Student: How does the starting antibody Fv sit on its target, a thioredoxin from Methanotrichaceae?

Target: MRSQDERAAFPEVVLTEFYTEACGFCREEAMILEELAEVFARKVEFRRIDAQVEGRLAEEQVVFNVPTLILERDGELVERFNGFVAGERLERAIRDALR

Starting design: VH: EVKLEESGGGLVQPGGSMKLSCAASGFNLRFYDMDWVRQSPEKGLEWVAEISRSSNDGAIHYAESVKGRFTVSRDDSKSSVYLQMNSLRAEDTGIYYCSGIQLYYWGQGTLVTVSA VL: QVVLTQSPGIMSASPGEKVTITCSASSSLQNIYWFQQKPGTSPKLWIYSTSMLLSGVPARFRGSGSGTSYSLTISRMEAEDAATYYCQQNENFPFTFGGGTKLEIK

Backbone model:
Amino acid sequence: MRSQDERAAFPEVVLTEFYTEACGFCREEAMILEELAEVFARKVEFRRIDAQVEGRLAEEQVVFNVPTLILERDGELVERFNGFVAGERLERAIRDALR
Amino acid sequence: EVKLEESGGGLVQPGGSMKLSCAASGFNLRFYDMDWVRQSPEKGLEWVAEISRSSNDGAIHYAESVKGRFTVSRDDSKSSVYLQMNSLRAEDTGIYYCSGIQLYYWGQGTLVTVSA
Amino acid sequence: QVVLTQSPGIMSASPGEKVTITCSASSSLQNIYWFQQKPGTSPKLWIYSTSMLLSGVPARFRGSGSGTSYSLTISRMEAEDAATYYCQQNENFPFTFGGGTKLEIK
Repeated sequence: MRSQDERAAFPEVVLTEFYTEACGFCREEAMILEELAEVFARKVEFRRIDAQVEGRLAEEQVVFNVPTLILERDGELVERFNGFVAGERLERAIRDALR
Repeated sequence: EVKLEESGGGLVQPGGSMKLSCAASGFNLRFYDMDWVRQSPEKGLEWVAEISRSSNDGAIHYAESVKGRFTVSRDDSKSSVYLQMNSLRAEDTGIYYCSGIQLYYWGQGTLVTVSA
Repeated sequence: QVVLTQSPGIMSASPGEKVTITCSASSSLQNIYWFQQKPGTSPKLWIYSTSMLLSGVPARFRGSGSGTSYSLTISRMEAEDAATYYCQQNENFPFTFGGGTKLEIK
């Protein structure tokens, strides 16, 4: 039950994509994330981080290839994807994280 | 701190078998792809195999030179990765490294010598 | 498979000289990775995604290139830069390394 958490600033489940502007697969991934954001509206926070702009953050997350997607629940790592990920697979992972 | 430690190397005759182990600590192995890379004076660095994280169906890839002879596996509960090497040849001689997280972390390597 | 050809195989440089090491790919790539290795040690990731220096890598190092042509440049050689450098691609299985460039200090 999440009634007290409905006003929380941050959702419990967060999916973060690290990308760069030059990355073609990252653009394809972004379109998938836009679709999933509509499917999972208030349940999941979707973030995109430019790895060239946030190079230190990318290195701290051991991101040395783009796209890289990191799925967290309550700040804990649940799943990590190196490289392009199909929407069906992302949706399955997100649904598992929400359980 | 992240550590990868290979073991199991040694001297073996051509046609023989050997199993290498890689003990991982300092991170949760189940979330990361893991690789074997070998090195010899003649060939330099040579990628050998990768086993994907368990949640990616454990997809496995091999270099053509070892396909059919080597088998990579993982046991996430023991934080370990293995390389079973069969039908060994002289050209398999080298230092075998366990490497992970997009080849960012490396062990110190274990020497395999295939010699009659 | 993607073949990576490094040039030169061996080179020497005096302190302060500019060093350029090249890596040619048999087919177009999006990125190249560079590793530094000193005798008796494991390789270290040095430059990732073509041009991104890992923390701790001196600013005199630069990675550049696209397509089939990539390079690692040291603007001013220092003694500690003597090592073997390998380029690597990890976007097409099987992953492949270049043959290495041994860089020596004069």

Tutor: Every structure and change in binding here is computed, not measured. H: and L: mark the heavy and light chains, each numbered sequentially; target residues have no prefix.

The heavy chain lies along a target strand. H:F31 rests on L77, V78 and E79, H:Y32 meets R80, and H:R53 forms a salt bridge with E79. In a target loop, F64 is surrounded by H:Y104, L:L45, L:Y48 and L:L54.

Student: Does the first trial, H:Y32F with H:Y104P, make the binder less effective?

Tutor: No, it is predicted to be more effective, and becomes the incumbent, our best design so far. Without the hydroxyl, H:F32 in CDR-H1 reaches nonpolar V62 as well as R80. The CDR-H3 proline keeps F64 but gives up V62. Neither mutation can take the credit alone.

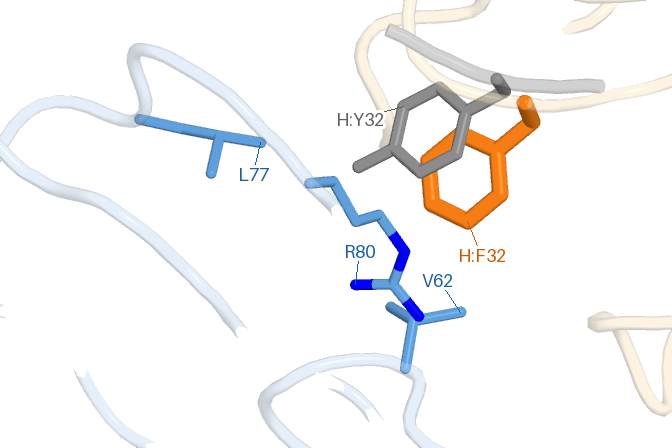
H:Y32F beside V62, L77 and R80, with the old side chain gray, the new one orange and target residues blue. These views use one predicted model apiece and draw its polar contacts as dashes; the description keeps to bonds found in a majority of the models.

Student: Is H:R53Y with H:P104Y better, worse or a tie?

Tutor: A predicted tie, so the incumbent stays. In CDR-H2, tyrosine trades arginine's bonds to E79 and the R80 backbone for contact with F81 and N82 and a hydrogen bond to R89. H:Y104 regains V62. The gains and losses may cancel.

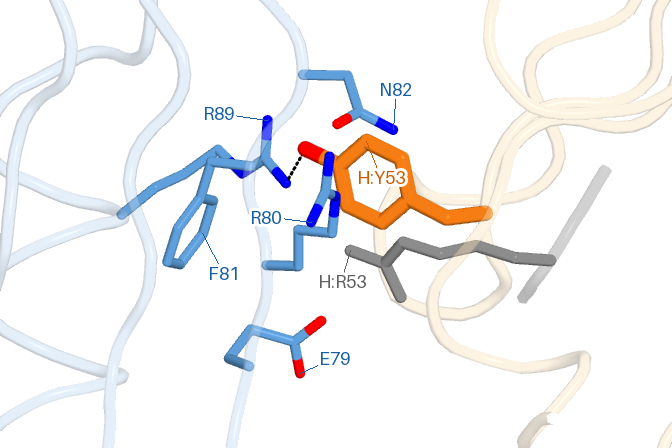
H:R53Y among E79, R80, F81, N82 and R89.

Student: Do H:F31D and H:F32Y make the binder stickier?

Tutor: No, far less sticky in the prediction. No reliable bound arrangement emerges, so the new contacts are unknown. Aspartate replaces a ring lying across L77 through R80 with a negative charge near E79, a plausible cause, though the neighboring mutation could contribute.

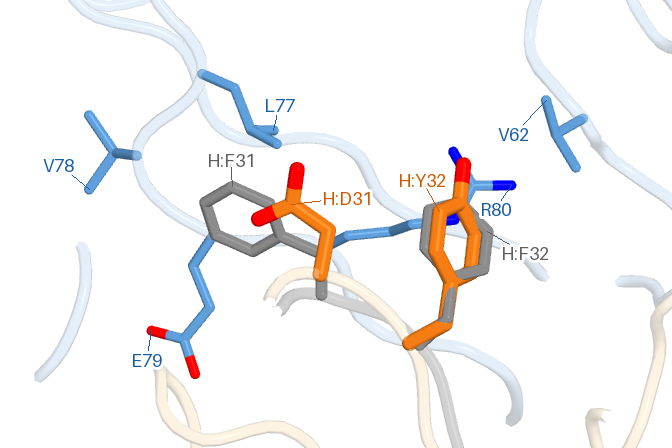
H:F31D and H:F32Y with V62 and L77 through R80.

Student: Which way does binding move with H:F31R and H:L103Y?

Tutor: Predicted binding moves sharply downward, and the binder's placement is again uncertain. H:F31 loses its ring, while H:L103, which only grazes V62 and F64 from CDR-H3, becomes bulkier. Lost packing or crowding could be responsible.

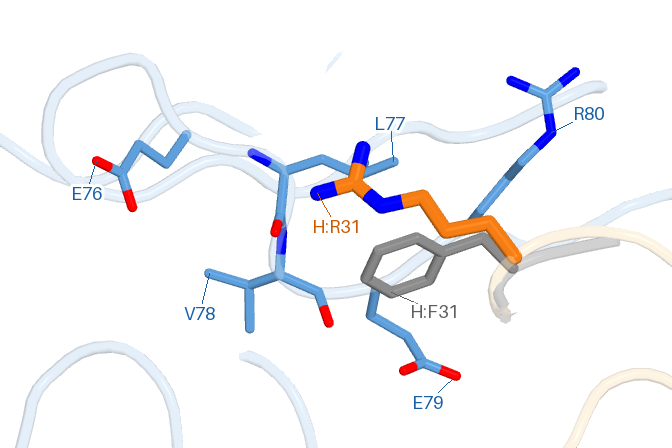
H:F31R overlaid on the earlier design's pose, beside E76 through R80.

Student: Would H:R53N disrupt binding?

Tutor: No, it enhances modelled binding and is carried forward. Asparagine loses the E79 salt bridge but keeps the hydrogen bond to the R80 backbone, and H:S55 gains contacts with R80 and F81. Removing a positive charge near R89 may help, although the tyrosine variant also does that and only ties, so compactness may matter too.

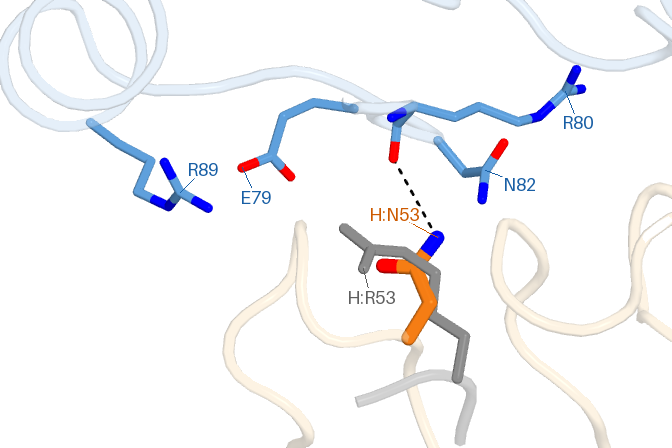
H:R53N with E79, R80, N82 and R89.

Student: What should I expect from H:F32I with L:M52E?

Tutor: Expect much weaker binding. Isoleucine loses V62 and scarcely reaches R80, and H:N53 loses its bond to the R80 backbone. In CDR-L2, glutamate only brushes Q52, whereas methionine rests against T20 and Q52. Poorer packing at either site could explain the drop.

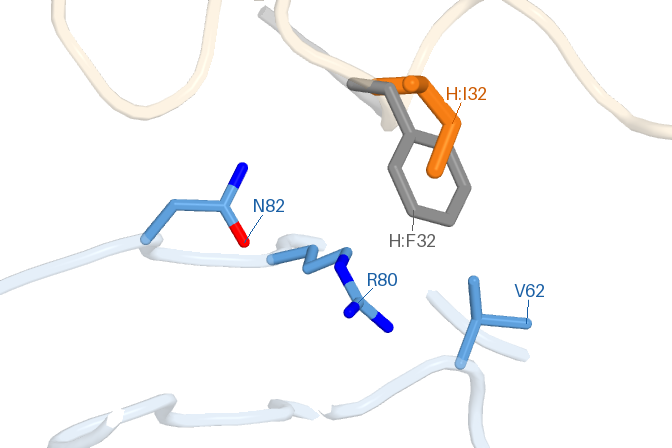
H:F32I near V62, R80 and N82.

Student: Do H:S55G and L:S51N render the binder less effective?

Tutor: No, more effective by prediction, making this the incumbent. Glycine gives up serine's contacts with R80 and F81 but bonds to E79 and R89 through its backbone. Neighboring H:S54 now engages both too, perhaps because glycine lets CDR-H2 settle differently. L:N51 makes only glancing contact with Q52, though its share of the gain is unknown.

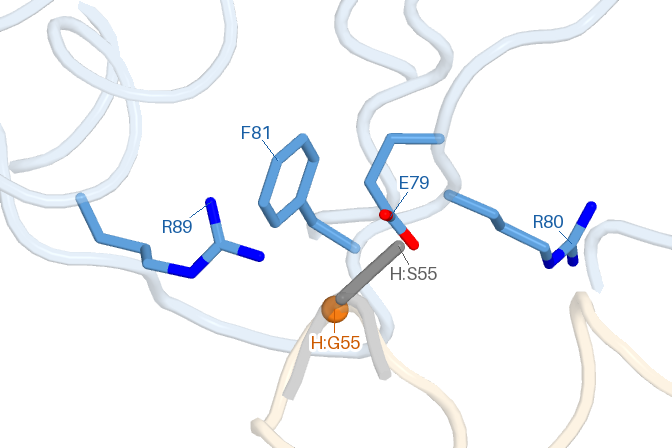
H:S55G beside E79, R80, F81 and R89.

Student: How would you tag H:F31L with H:G55K: better, worse or tie?

Tutor: Worse, by a large predicted margin. Leucine keeps L77 and R80 but misses V78 and E79. Lysine leans on E79 without glycine's backbone bonds, and H:S54 loses its bonds too. Both the reduced coverage and the disturbed loop may be costly.

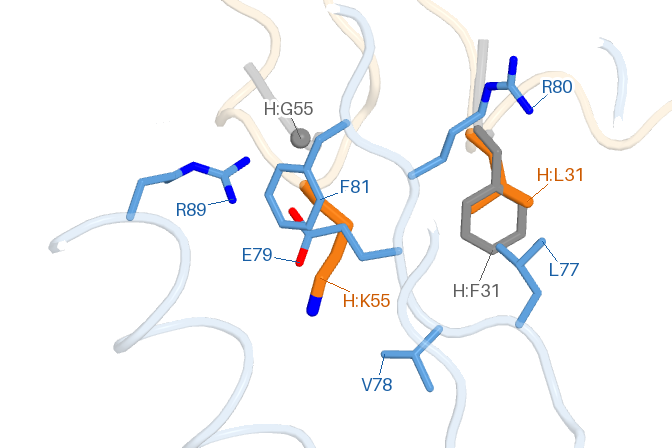
H:F31L and H:G55K with L77 through F81 and R89.

Student: Is the binder stickier with H:F32Y and L:S49F?

Tutor: Yes, it is computed to be stickier, and both mutations join the incumbent. H:Y32 keeps V62 and R80. In CDR-L2, serine hardly reaches F64 and N65, whereas phenylalanine nestles against both, plus T20, A51, Q52 and V66, and its backbone bonds to Q52. Filling that space is the likelier explanation, though this trial does not isolate it.

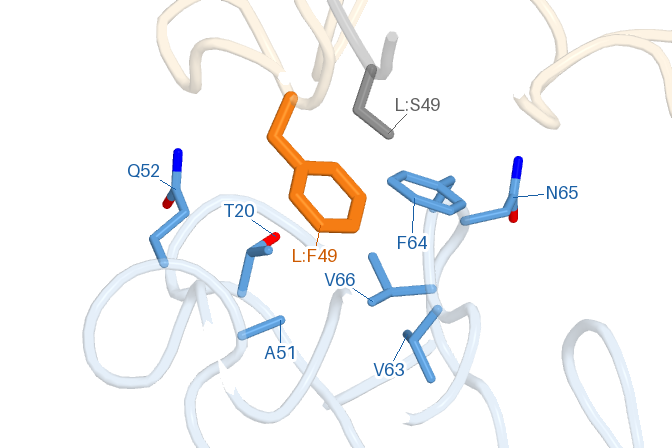
L:S49F among T20, A51, Q52 and V63 through V66.

Student: In which direction do H:Q102T and L:Q30D move binding?

Tutor: Neither; predicted binding stays about flat, and the incumbent stands. The shorter threonine in CDR-H3 largely withdraws from N65. In CDR-L1, aspartate preserves glutamine's contacts with A22 and C23 and its hydrogen bond to the G24 backbone.

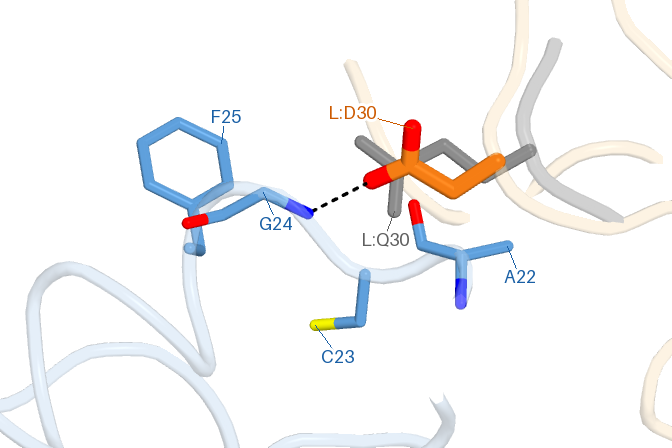
L:Q30D beside A22, C23, G24 and F25.

Student: Would binding be disrupted by H:Y105T?

Tutor: Yes, modelled binding weakens. This CDR-H3 tyrosine only skims V62, and threonine makes no consistent contact. Nearby, H:Q102 shifts from N65 to N82. Direct contacts explain little here; the ring may support the loop's shape.

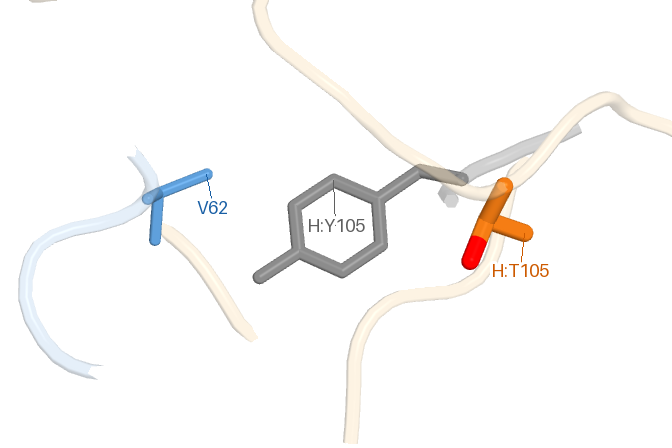
H:Y105T with V62.

Student: What would you expect of H:Q102T with L:E91F?

Tutor: Expect roughly unchanged binding, so neither is kept. Threonine again loosens contact with N65. The new CDR-L3 ring reaches F25, where glutamate has no lasting target contact, but hydrogen bonds from L:Q30 to G24 and L:N90 to N65 disappear, possibly offsetting it.

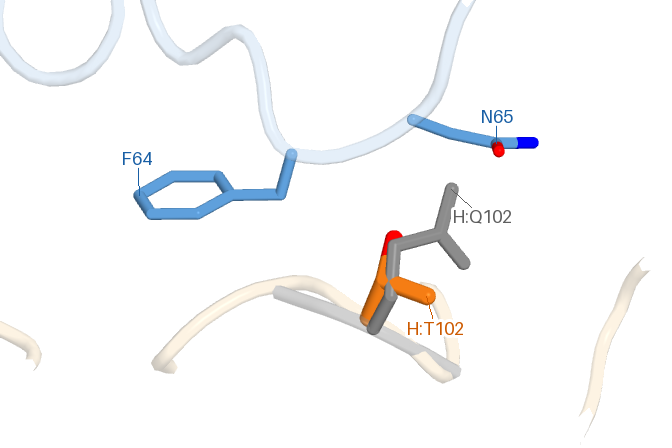
H:Q102T near F64 and N65.

Student: Is the binder less effective with H:F31E and L:F49S?

Tutor: Yes, it is predicted to be far less effective. Glutamate retains L77 and adds a backbone bond to N82, but loses V78, E79 and R80, while H:R30 lets go of V78 and E79. Serine leaves only a faint touch on F64. Two broad aromatic contacts vanish together, so their costs cannot be separated.

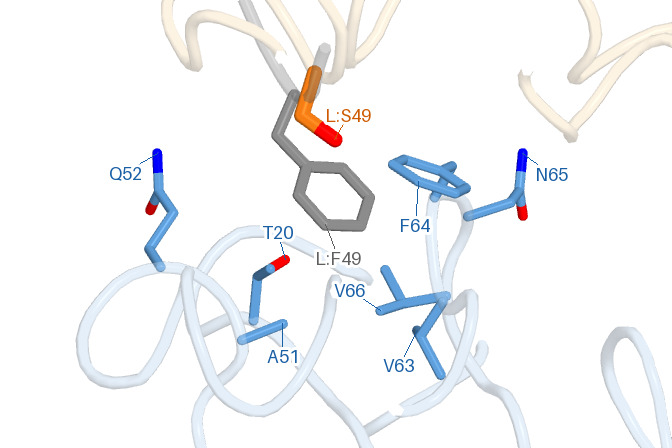
L:F49S among T20, A51, Q52 and V63 through V66.

Student: Better, worse or tie for H:N53D with L:Y48E?

Tutor: Far worse in the prediction, with no dependable structure of the complex. In the incumbent, H:N53 bonds to the R80 backbone, and framework residue L:Y48 lies against F64 and hydrogen-bonds to E59. Glutamate removes that ring and may repel E59; aspartate may sit poorly near E79.

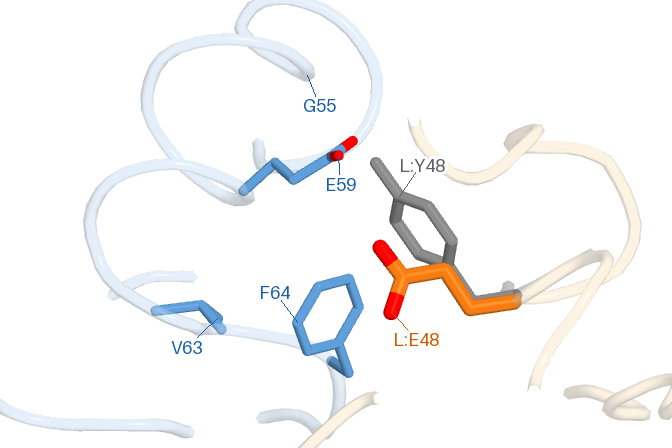
L:Y48E overlaid on the earlier design's pose, with G55, E59, V63 and F64.

Student: Do H:R30L and H:D57I make it stickier?

Tutor: No, it is modelled as less sticky. Leucine loses arginine's salt bridge with E79 and hydrogen bond to the V78 backbone. Isoleucine still touches R89 but cannot pair with its charge as aspartate does. H:S54 and H:G55 also release E79. This patch appears to prefer complementary charges.

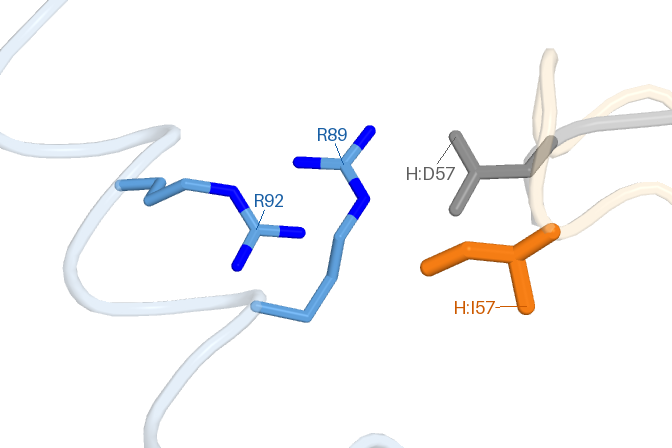
H:D57I beside R89 and R92.

Student: Where does binding go with L:Q30D alone?

Tutor: Nowhere much; it is predicted to stay level, and the incumbent remains. Contacts with A22, C23 and the G24 backbone persist, suggesting that this target loop accepts either polar side chain.

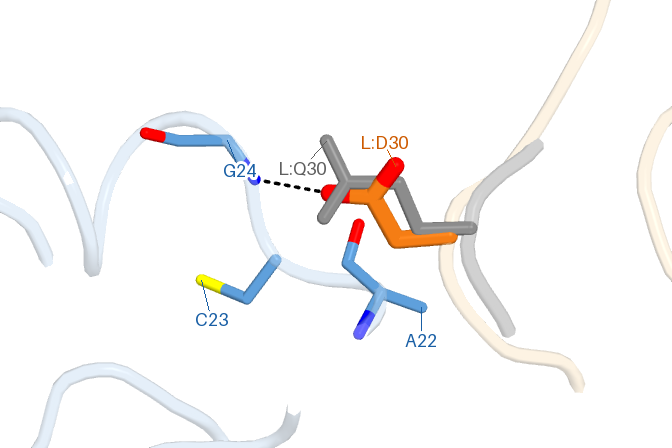
L:Q30D with A22, C23 and G24.

Student: Would H:D57G with L:F49Y disrupt binding?

Tutor: Yes, computed binding falls. Glycine forfeits the R89 salt bridge. Tyrosine keeps phenylalanine's packing partners and exchanges the Q52 hydrogen bond for bonds to the V63 and N65 backbones. The lost salt bridge would fit both trials that replace H:D57, but the added hydroxyl could carry a cost too.

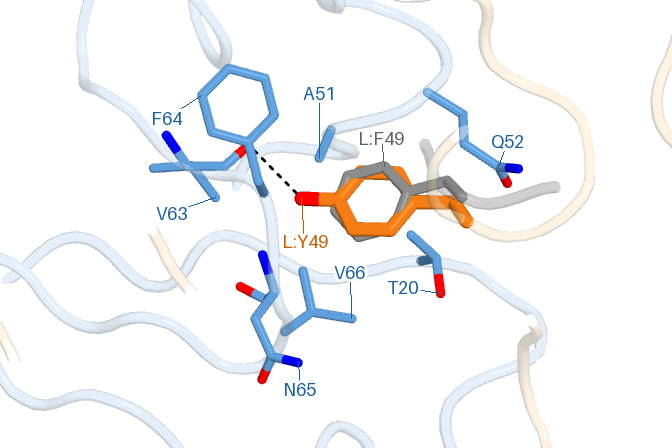
L:F49Y among T20, A51, Q52 and V63 through V66.

Student: What should I expect with L:F49D and L:L54W?

Tutor: Expect much weaker binding. Aspartate merely brushes F64 and N65, and L:Q30 loses its packing against A22 and C23. Tryptophan keeps leucine's partners, E59 and F64, although L:S55 loses its backbone bond to E59. Replacing the well-packed ring with a small charged group is the likelier cause.

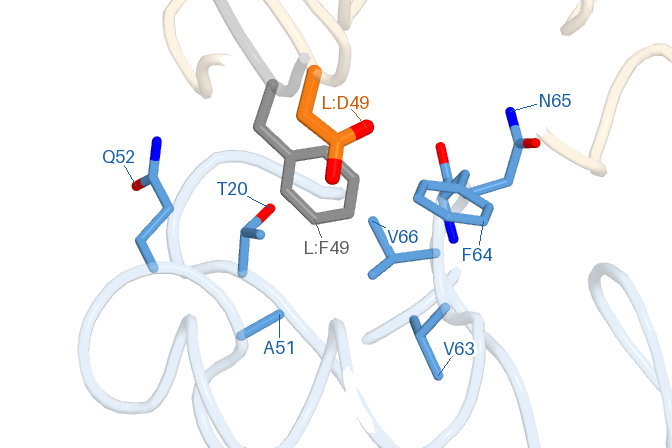
L:F49D among T20, A51, Q52 and V63 through V66.

Student: Which design comes out best overall?

Tutor: The incumbent from the ninth trial: VH: EVKLEESGGGLVQPGGSMKLSCAASGFNLRFYDMDWVRQSPEKGLEWVAEISNSGNDGAIHYAESVKGRFTVSRDDSKSSVYLQMNSLRAEDTGIYYCSGIQLPYWGQGTLVTVSA VL: QVVLTQSPGIMSASPGEKVTITCSASSSLQNIYWFQQKPGTSPKLWIYFTNMLLSGVPARFRGSGSGTSYSLTISRMEAEDAATYYCQQNENFPFTFGGGTKLEIK

It carries H:R53N, H:S55G, H:Y104P, L:S49F and L:S51N, with H:Y32 restored. Its predicted binding is far better than the starting design's, and its interface is modelled with confidence.

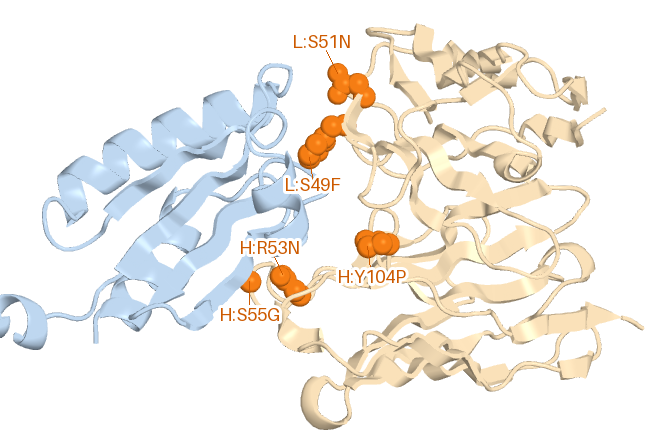
The final complex, with the target pale blue, the binder pale orange and side chains that differ from the start as orange spheres.

Student: What does this target want from a binder?

Tutor: The predictions favor aromatic rings on two patches: H:F31 across L77 through R80, and L:F49 between T20, Q52 and the F64 loop. L:L45, L:Y48, L:L54 and H:P104 supply nonpolar surfaces around F64, and either tyrosine or phenylalanine at H:32 covers V62 and R80.

Around E79 and R89, they favor compact, neutral H:N53, glycine at H:55, and the complementary charges of H:R30 and H:D57. L:Q30 and H:Q102 appear more tolerant.

They argue against shrinking or charging those aromatic side chains, removing the H:R30 and H:D57 salt bridges, or trimming H:Y105 despite its slight contact. Most of these preferences are inferred from paired mutations; the benefit of H:R53N, the cost of H:Y105T and the neutrality of L:Q30D are predicted in isolation.